Designing a minibinder against a bacterial UDP binding domain

A phenylalanine sits in a loop near the end of the target chain, offering its aromatic ring to a binder. The target is a bacterial UDP binding domain-containing protein, and the site also takes in one face of a helix, several largely hydrophobic strand positions and a loop bearing a lysine.

The target sequence is PKIALMGLAFKPNIDDLRESPAKYIVNKVLQNDNNGDYFIVEPNIEEHNVFKLTNYKEAIEKADIIVYLVAHMEFKELKIDADKIVLDFCGI

The starting minibinder, 67 residues with four helices, is SAEYSAFLLFETVGFDELYAFDPEGEPATKEEIIKAAKNNIEEYKKANKPEYEKLLRMHERYLKKLQ

The two are predicted to dock like this:
């Protein structure tokens, strides 16, 4: 069972993670569920010193549930397979 | 399971924090939160899978609290 957590940035279309609500959410989830399979996605950075990042196309392919946390433009074009659950918290 | 992991997401973070911000990254209005919750409820209904029924009920309770 796999969940894609889509976005870490403080706001859409930037690479600034400082004070990011999305980053706080991801940190809190990972602290409480080390057994879950999570894909963490942030297209505006190449790598992160804490999070292992997954490319957004790979994440939507492999995950069962897609969770939108930041409304990045890269996410607006994505076609998600009908058998997956899409949870949109940011209004993408 | 993905259901269990999603349940932990909502239990550990909470719906208030998950729905806190709009697509511009600004604090969401109550109306924006209600719309987003209704959209997510529709996703569970479209999937029509018994294993997601608990998650659907959790979202429905949250929406009722908002209204």
């Amino acid at each position: 069972p796999k969940i894609a957590l889509m976005g870490l940035a403080f706001k859409p279309n930037i690479d600034d993670l400082r004070e990011s609500p999305a980053k706080y959410i991801v940190n809190k989830v990972l602290q409480n569920d080390n057994n879950g399979d999570y894909f963490i996605v942030e297209p505006n950075i190449e790598e992160h010193n804490v999070f292992k990042l997954t490319n957004y196309k790979e994440a939507i392919e492999k995950a069962d549930i897609i969770v939108y946390l930041v409304a990045h433009m890269e996410f607006k074009e994505l076609k998600i397979d009908a058998d997956k659950i899409v949870l949109d918290f940011c209004g993408i | 399971s993905a259901e269990y992991s999603a349940f932990l997401l909502f239990e550990t973070v909470g719906f208030d924090e998950l729905y806190a911000f709009d697509p511009e990254g600004e604090p969401a209005t109550k109306e924006e939160i209600i719309k987003a919750a209704k959209n997510n409820i529709e996703e569970y209904k479209k999937a029509n899978k018994p294993e997601y029924e608990k998650l659907l009920r959790m979202h429905e309770r949250y929406l009722k609290k908002l209204q």

All structures here are computed, and the effect of each edit is inferred from a predicted interface, with nothing measured. That phenylalanine is the target's F89, met at the outset by the binder's F10, L18 and Y19. Each variant is made by editing the template, meaning the best binder so far, and is judged against it.

What is the expected effect of E26Y on binding? It is expected to enhance binding greatly. In the binder's loop between helices 2 and 3, E26 forms a salt bridge with the target's K11, whereas tyrosine lies against that lysine. The binder shifts, bringing its L9, P27 and A28 onto the target's F89, P21 and C90, respectively, while its S5, F10 and F21 leave the target's I3, L87 and P21. A ring beside the lysine's hydrocarbon stem may seat the loop better than a charge pair does. This variant becomes the template.

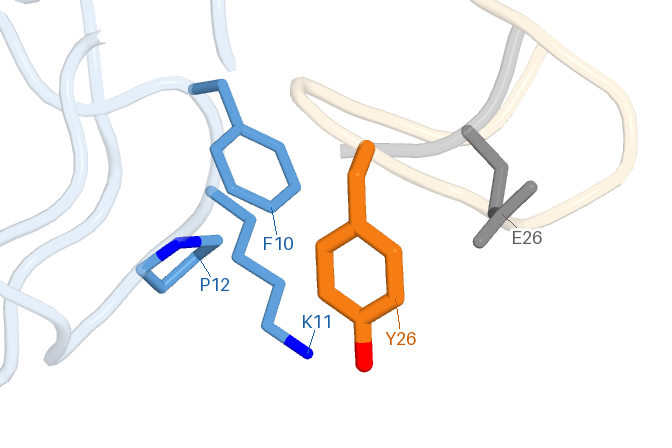
E26Y beside the target's F10, K11 and P12, with the old side chain gray, the new one orange and target residues blue. Each close-up shows one of several predicted models, with close polar atoms joined by dashes; the text goes by what most predictions agree on, which may be fewer bonds.

Is there any binding benefit from A2V? None; it is predicted to be a severe liability. A2, at the start of binder helix 1, rests on the target's I65, and with valine the binder cannot be placed reliably. A beta-branched side chain may fit this template poorly, but there are no trustworthy new contacts to tell us. The template keeps alanine.

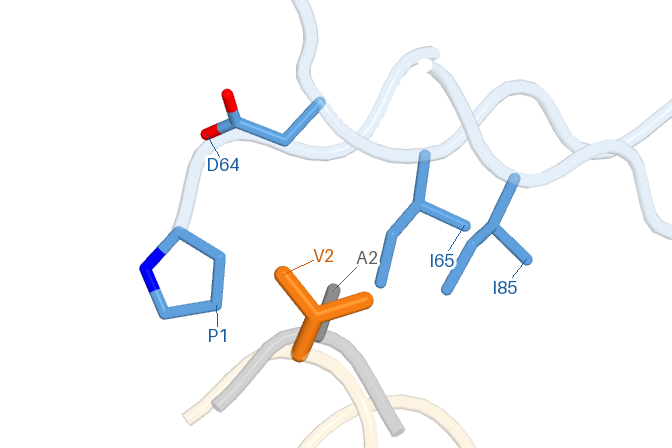
A2V with the target's P1, D64, I65 and I85.

What does K49L do to affinity for the target? It raises the predicted affinity. In the current template, the binder's K49, in the loop before helix 4, has no lasting hold on the target, and the leucine has none either. The contacts therefore leave the gain unexplained. K49L is carried forward.

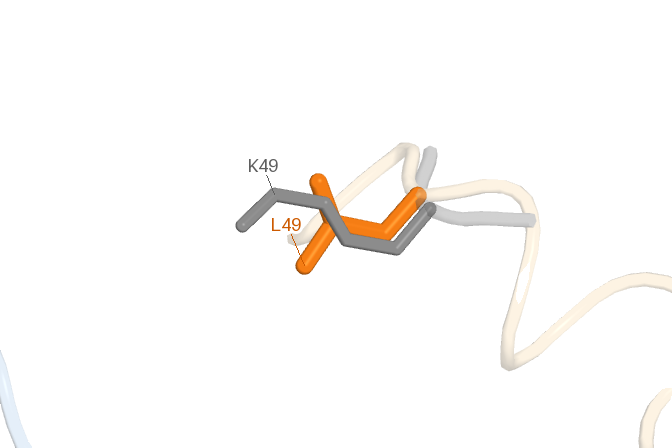
K49L, with no target residue near enough to be drawn.

Is A2R+E3Q+E43Y a good idea or a bad one for binding? A bad idea, as modelled binding drops sharply. In binder helix 1, position 2 loses the target's I65 and position 3 its faint contact with I85. In helix 3, E43 lies against the target's V86 and hydrogen bonds to its backbone, while the tyrosine meets I85 instead. Any of these changes could loosen the grip on the target's strands, and all three edits are dropped.

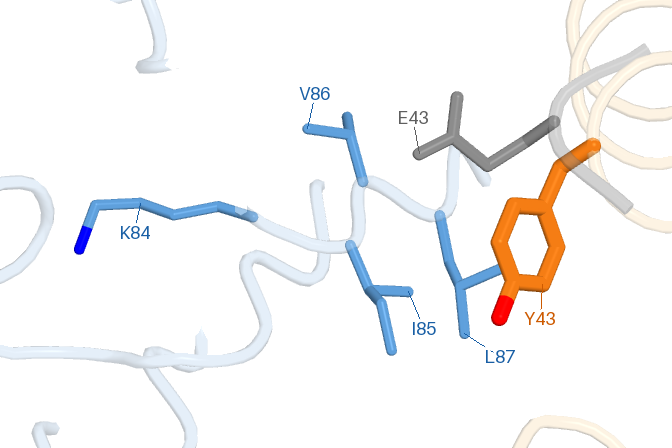
E43Y with the target's K84, I85, V86 and L87.

Does A36I make a better binder, a worse one or an equivalent? A much worse one, by prediction. A36 in binder helix 3 fits against the target's D88 and F89; isoleucine meets F89, C90 and G91, and the binder shifts. Its E17 and Y52 gain contacts, but Y26 leaves the target's K11, A28 leaves C90, and E32 loses a backbone hydrogen bond to G91. The extra bulk seems to pry a close fit apart, and alanine stays.

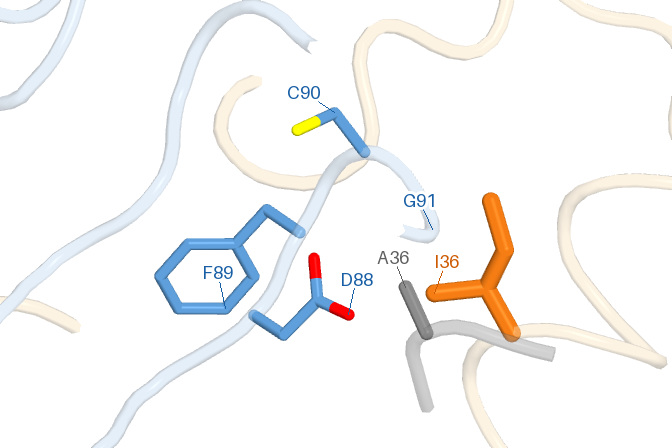
A36I with the target's D88, F89, C90 and G91.

What effect should we expect from P27V? It is expected to diminish binding greatly. Proline and valine both touch the target's P21 from this binder loop position, but with valine the neighboring A28 loses the target's C90. Proline restricts the backbone and may hold the loop in a useful shape. The template is unchanged.

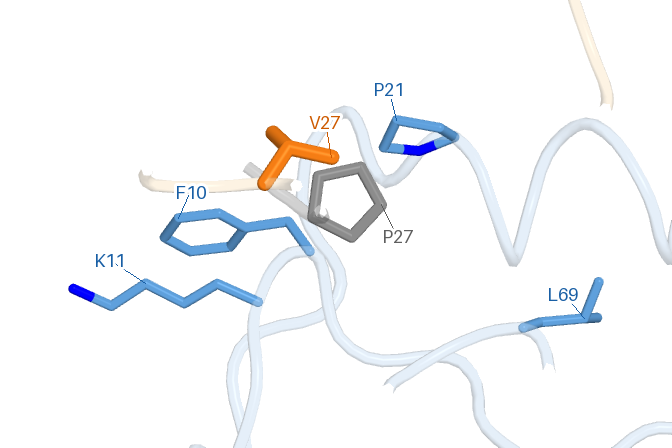
P27V with the target's F10, K11, P21 and L69.

Does binding gain anything from E3D+L8F+E32N? No, the combination is a large predicted liability. In binder helix 1, F8 reaches the target's N32 and D33 where leucine has no regular partner, and position 3 stops grazing I85. In helix 3, position 32 loses its backbone hydrogen bond to the target's G91, and the binder's K35, N39 and E43 lose theirs to G91, D88 and V86, respectively. The loosening of helix 3 plausibly outweighs the new packing, though no single edit can be blamed. None is kept.

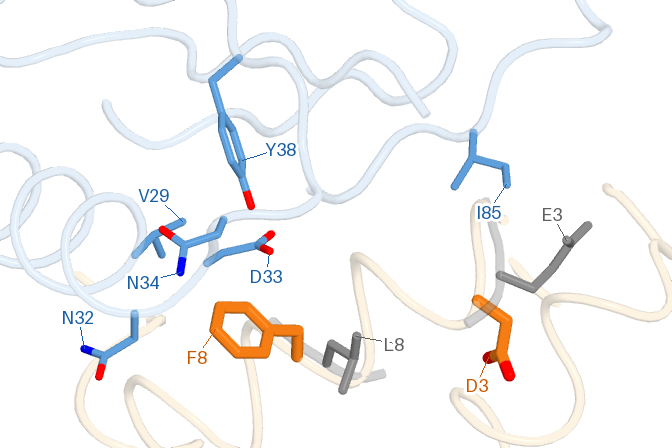
L8F and E3D with the target's V29, N32, D33, N34, Y38 and I85.

What happens to affinity with E17L+L18N+Y52L? Computed affinity falls steeply. In the template, E17 of helix 2 leans on the target's Y24, L18 contacts I25 and F89, and Y52 of helix 4 just brushes I85. The variant has no dependable bound arrangement. Putting polar asparagine into a hydrophobic patch is a likely cause, but its effect cannot be separated from the others. The template stands.

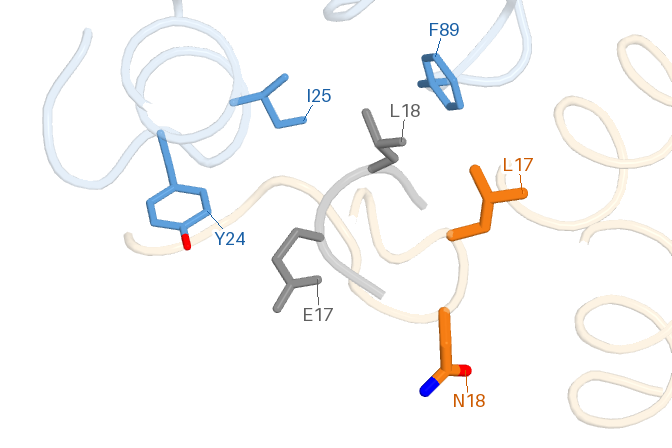
E17L and L18N, laid onto the template's pose, with the target's Y24, I25 and F89.

How about G25P, good idea or bad? Bad; predicted binding drops a long way. The binder's loop residue G25 only skims the target's K11 and P12, yet with proline the whole placement becomes uncertain. Glycine allows backbone angles that proline forbids, and the loop may need them here. Glycine is retained.

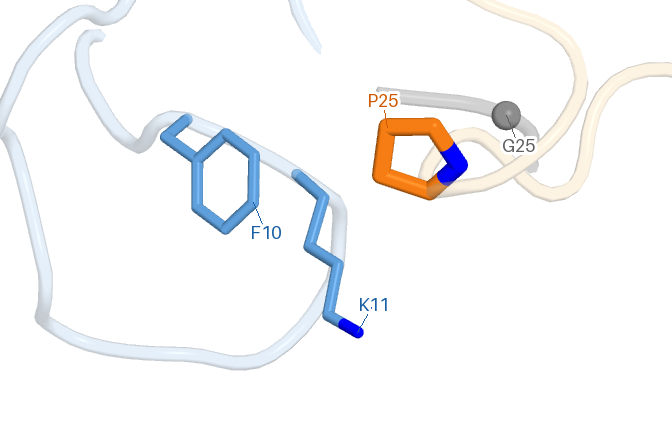
G25P with the target's F10 and K11.

How should we rate Y26F: better, worse or equivalent? It is modelled as a far worse binder. The binder's Y26 lies against the target's F10 and K11, and with phenylalanine no convincing complex emerges. Only the hydroxyl has gone, which suggests that a polar interaction matters here as well as the ring. Tyrosine stays.

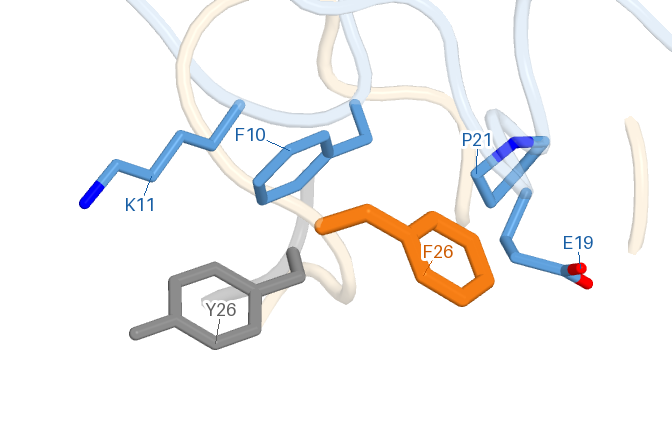
Y26F, laid onto the template's pose, with the target's F10, K11, E19 and P21.

How is L8K+T12I expected to affect binding? It is expected to enhance it. Both edits lie in binder helix 1. L8 has no consistent target partner, whereas lysine lies against the target's D33 and forms a salt bridge with it. Isoleucine at 12 gives up threonine's hydrogen bond to the target's N32 but still touches K28 and N32. The charge pair is an appealing explanation, although a more hydrophobic position 12 could also contribute. Both edits join the template.

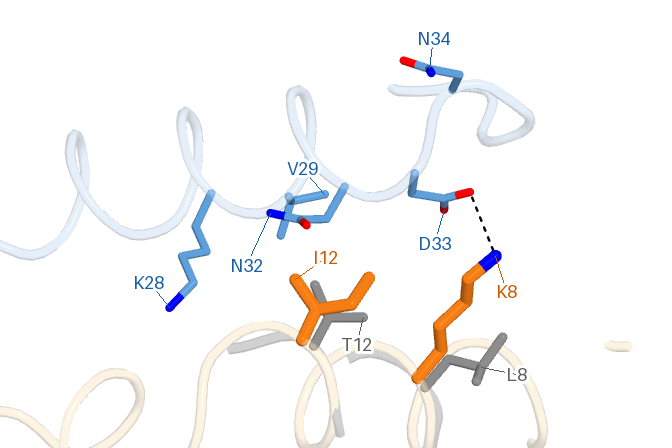
L8K and T12I with the target's K28, V29, N32, D33 and N34.

Any benefit from L18R? None, and the predicted cost is large. L18 in binder helix 2 nestles against the target's I25 and F89; with arginine, the binder finds no reliable position. Burying a charge against these nonpolar side chains is probably costly, a reading that also fits the variant with polar asparagine here. Leucine remains.

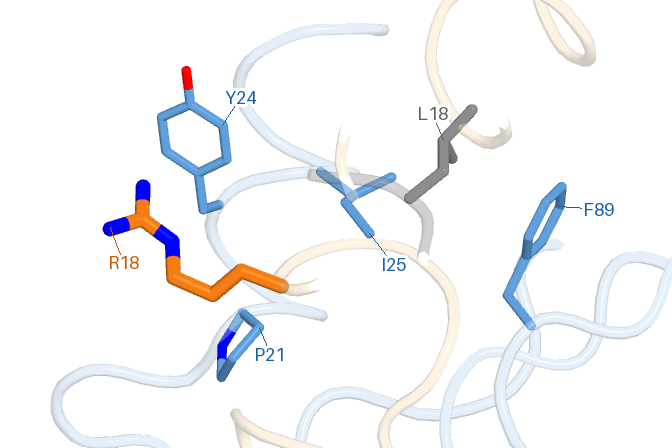
L18R, laid onto the template's pose, with the target's P21, Y24, I25 and F89.

What does A2V+D22N do to affinity? It reduces the predicted affinity. Valine keeps alanine's contact with the target's I65 and adds I85, while binder loop position 22 has no firm target contact either way. The binder shifts: its F21 and P23 reach the target's P21 and C90, and Y26 hydrogen bonds to K11. In exchange, its V13, A20 and Y26 leave the target's K28, P21 and F10, respectively. The contacts do not show why this trade is unfavorable. The variant is set aside.

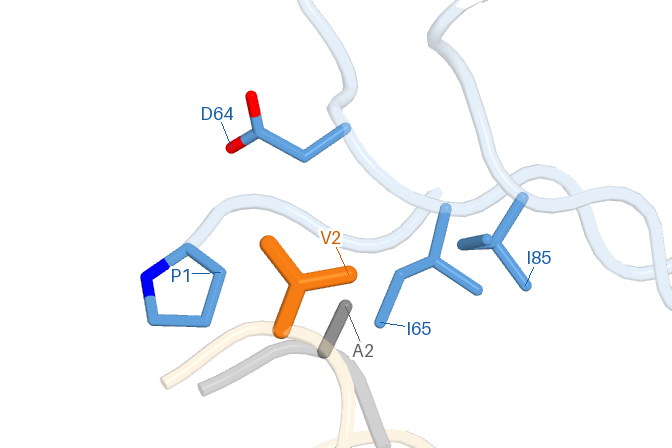
A2V near the target's P1, D64, I65 and I85.

And A2V+F7V+D22N, good idea or bad? A good idea, since predicted affinity rises. V2 again adds the target's I85 to I65, and N22 again lacks a partner. As the binder shifts, its F21, P23 and L49 gain the target's P21, C90 and D83, while L9, V13 and A20 lose F89, K28 and P21. Only F7V separates this variant from the previous one, so it makes the difference in this setting. Yet neither residue at position 7 holds the target, so the effect may be indirect, perhaps through how helix 1 settles against the rest of the binder. All three edits enter the template.

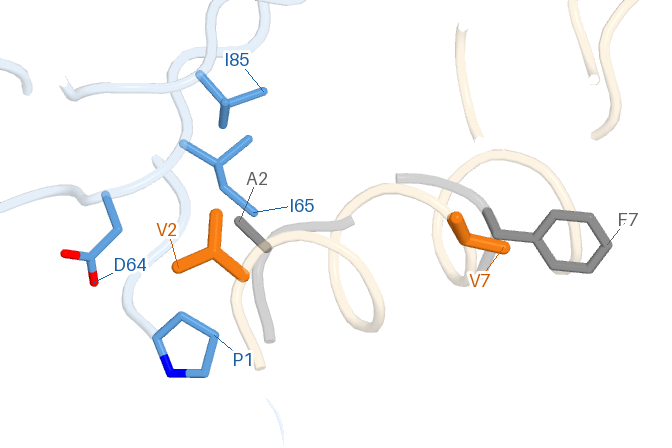
A2V and F7V with the target's P1, D64, I65 and I85.

Is S5P+E17W+F21W better, worse or equivalent? Far worse, in the prediction. Binder P5 presses on the target's P1, I3 and I65, which serine only grazes. W17 keeps glutamate's contact with the target's Y24 but trades I25 for P21, and W21 touches P21 as phenylalanine does. Proline may distort helix 1, or the tryptophans may crowd each other; the contacts cannot decide. These edits are discarded.

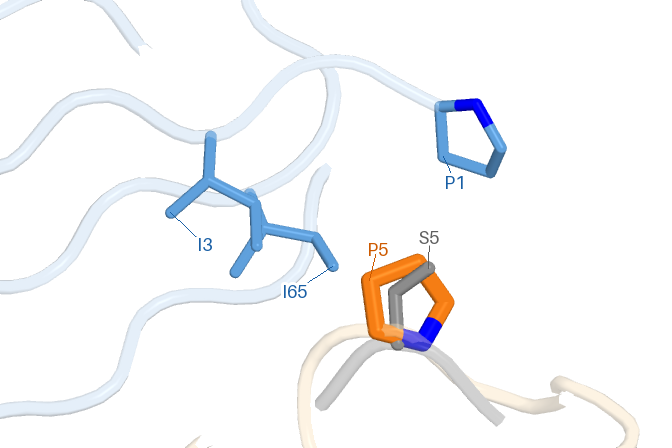
S5P with the target's P1, I3 and I65.

What is the expected effect of F10M+E24D? It is expected to diminish binding greatly. Methionine in binder helix 1 still meets the target's F89, and loop position 24 skims K11 and P12 with either acid. The binder's F15 gains the target's F89, but L9 loses V67 and L49 loses D83. A flexible methionine may brace the interface less well than a ring, though the shorter acid could also be responsible. Neither edit is kept.

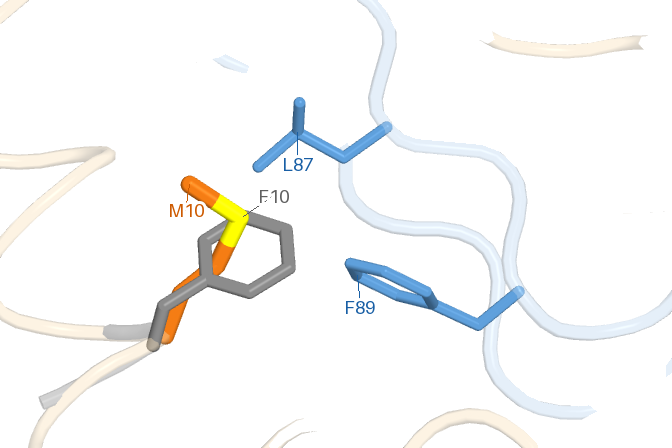
F10M with the target's L87 and F89.

The best design overall thus carries A2V+F7V+L8K+T12I+D22N+E26Y+K49L. It is predicted to bind far better than the start, and its interface is modelled with confidence.

Its sequence is SVEYSAVKLFEIVGFDELYAFNPEGYPATKEEIIKAAKNNIEEYKKANLPEYEKLLRMHERYLKKLQ

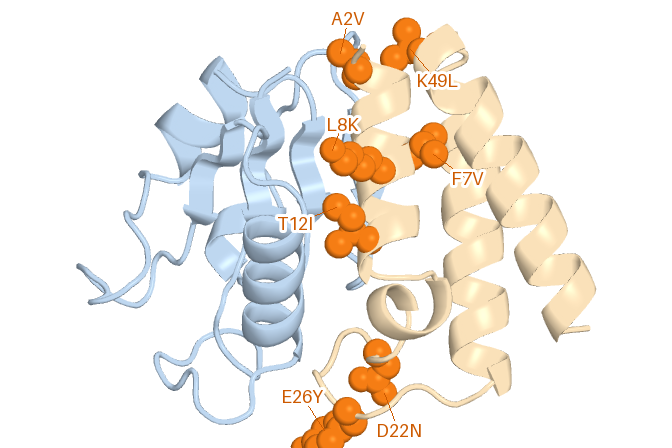
The whole final complex, with the target pale blue, the binder pale orange and side chains that differ from the start as orange spheres.

What, then, does this target want from a binder? The predictions favor a hydrophobic center, with binder F10, L18 and Y19 around the target's F89, V13 and L18 on its I25, and L9 on its V67. Along the target's strand from I85 to D88, they favor binder tyrosines at 44 and 52, with N40 and Y52 hydrogen bonding to the target's backbone. Toward the edges, they favor tyrosine at binder position 26, which in the best design hydrogen bonds to the target's K11, and lysine at 8 facing the target's D33, together with isoleucine at 12. Leucine at 49 and valine at 7 help for reasons the contacts leave open, and valine at 2 appears in an improved design only alongside F7V and D22N.

The predictions argue against a charge, and probably any polar side chain, at binder position 18, against bulk at 36, and against removing the hydroxyl at 26. They also favor leaving the binder's G25 and P27 in place, likely because these shape the loop that presents the tyrosine to the target.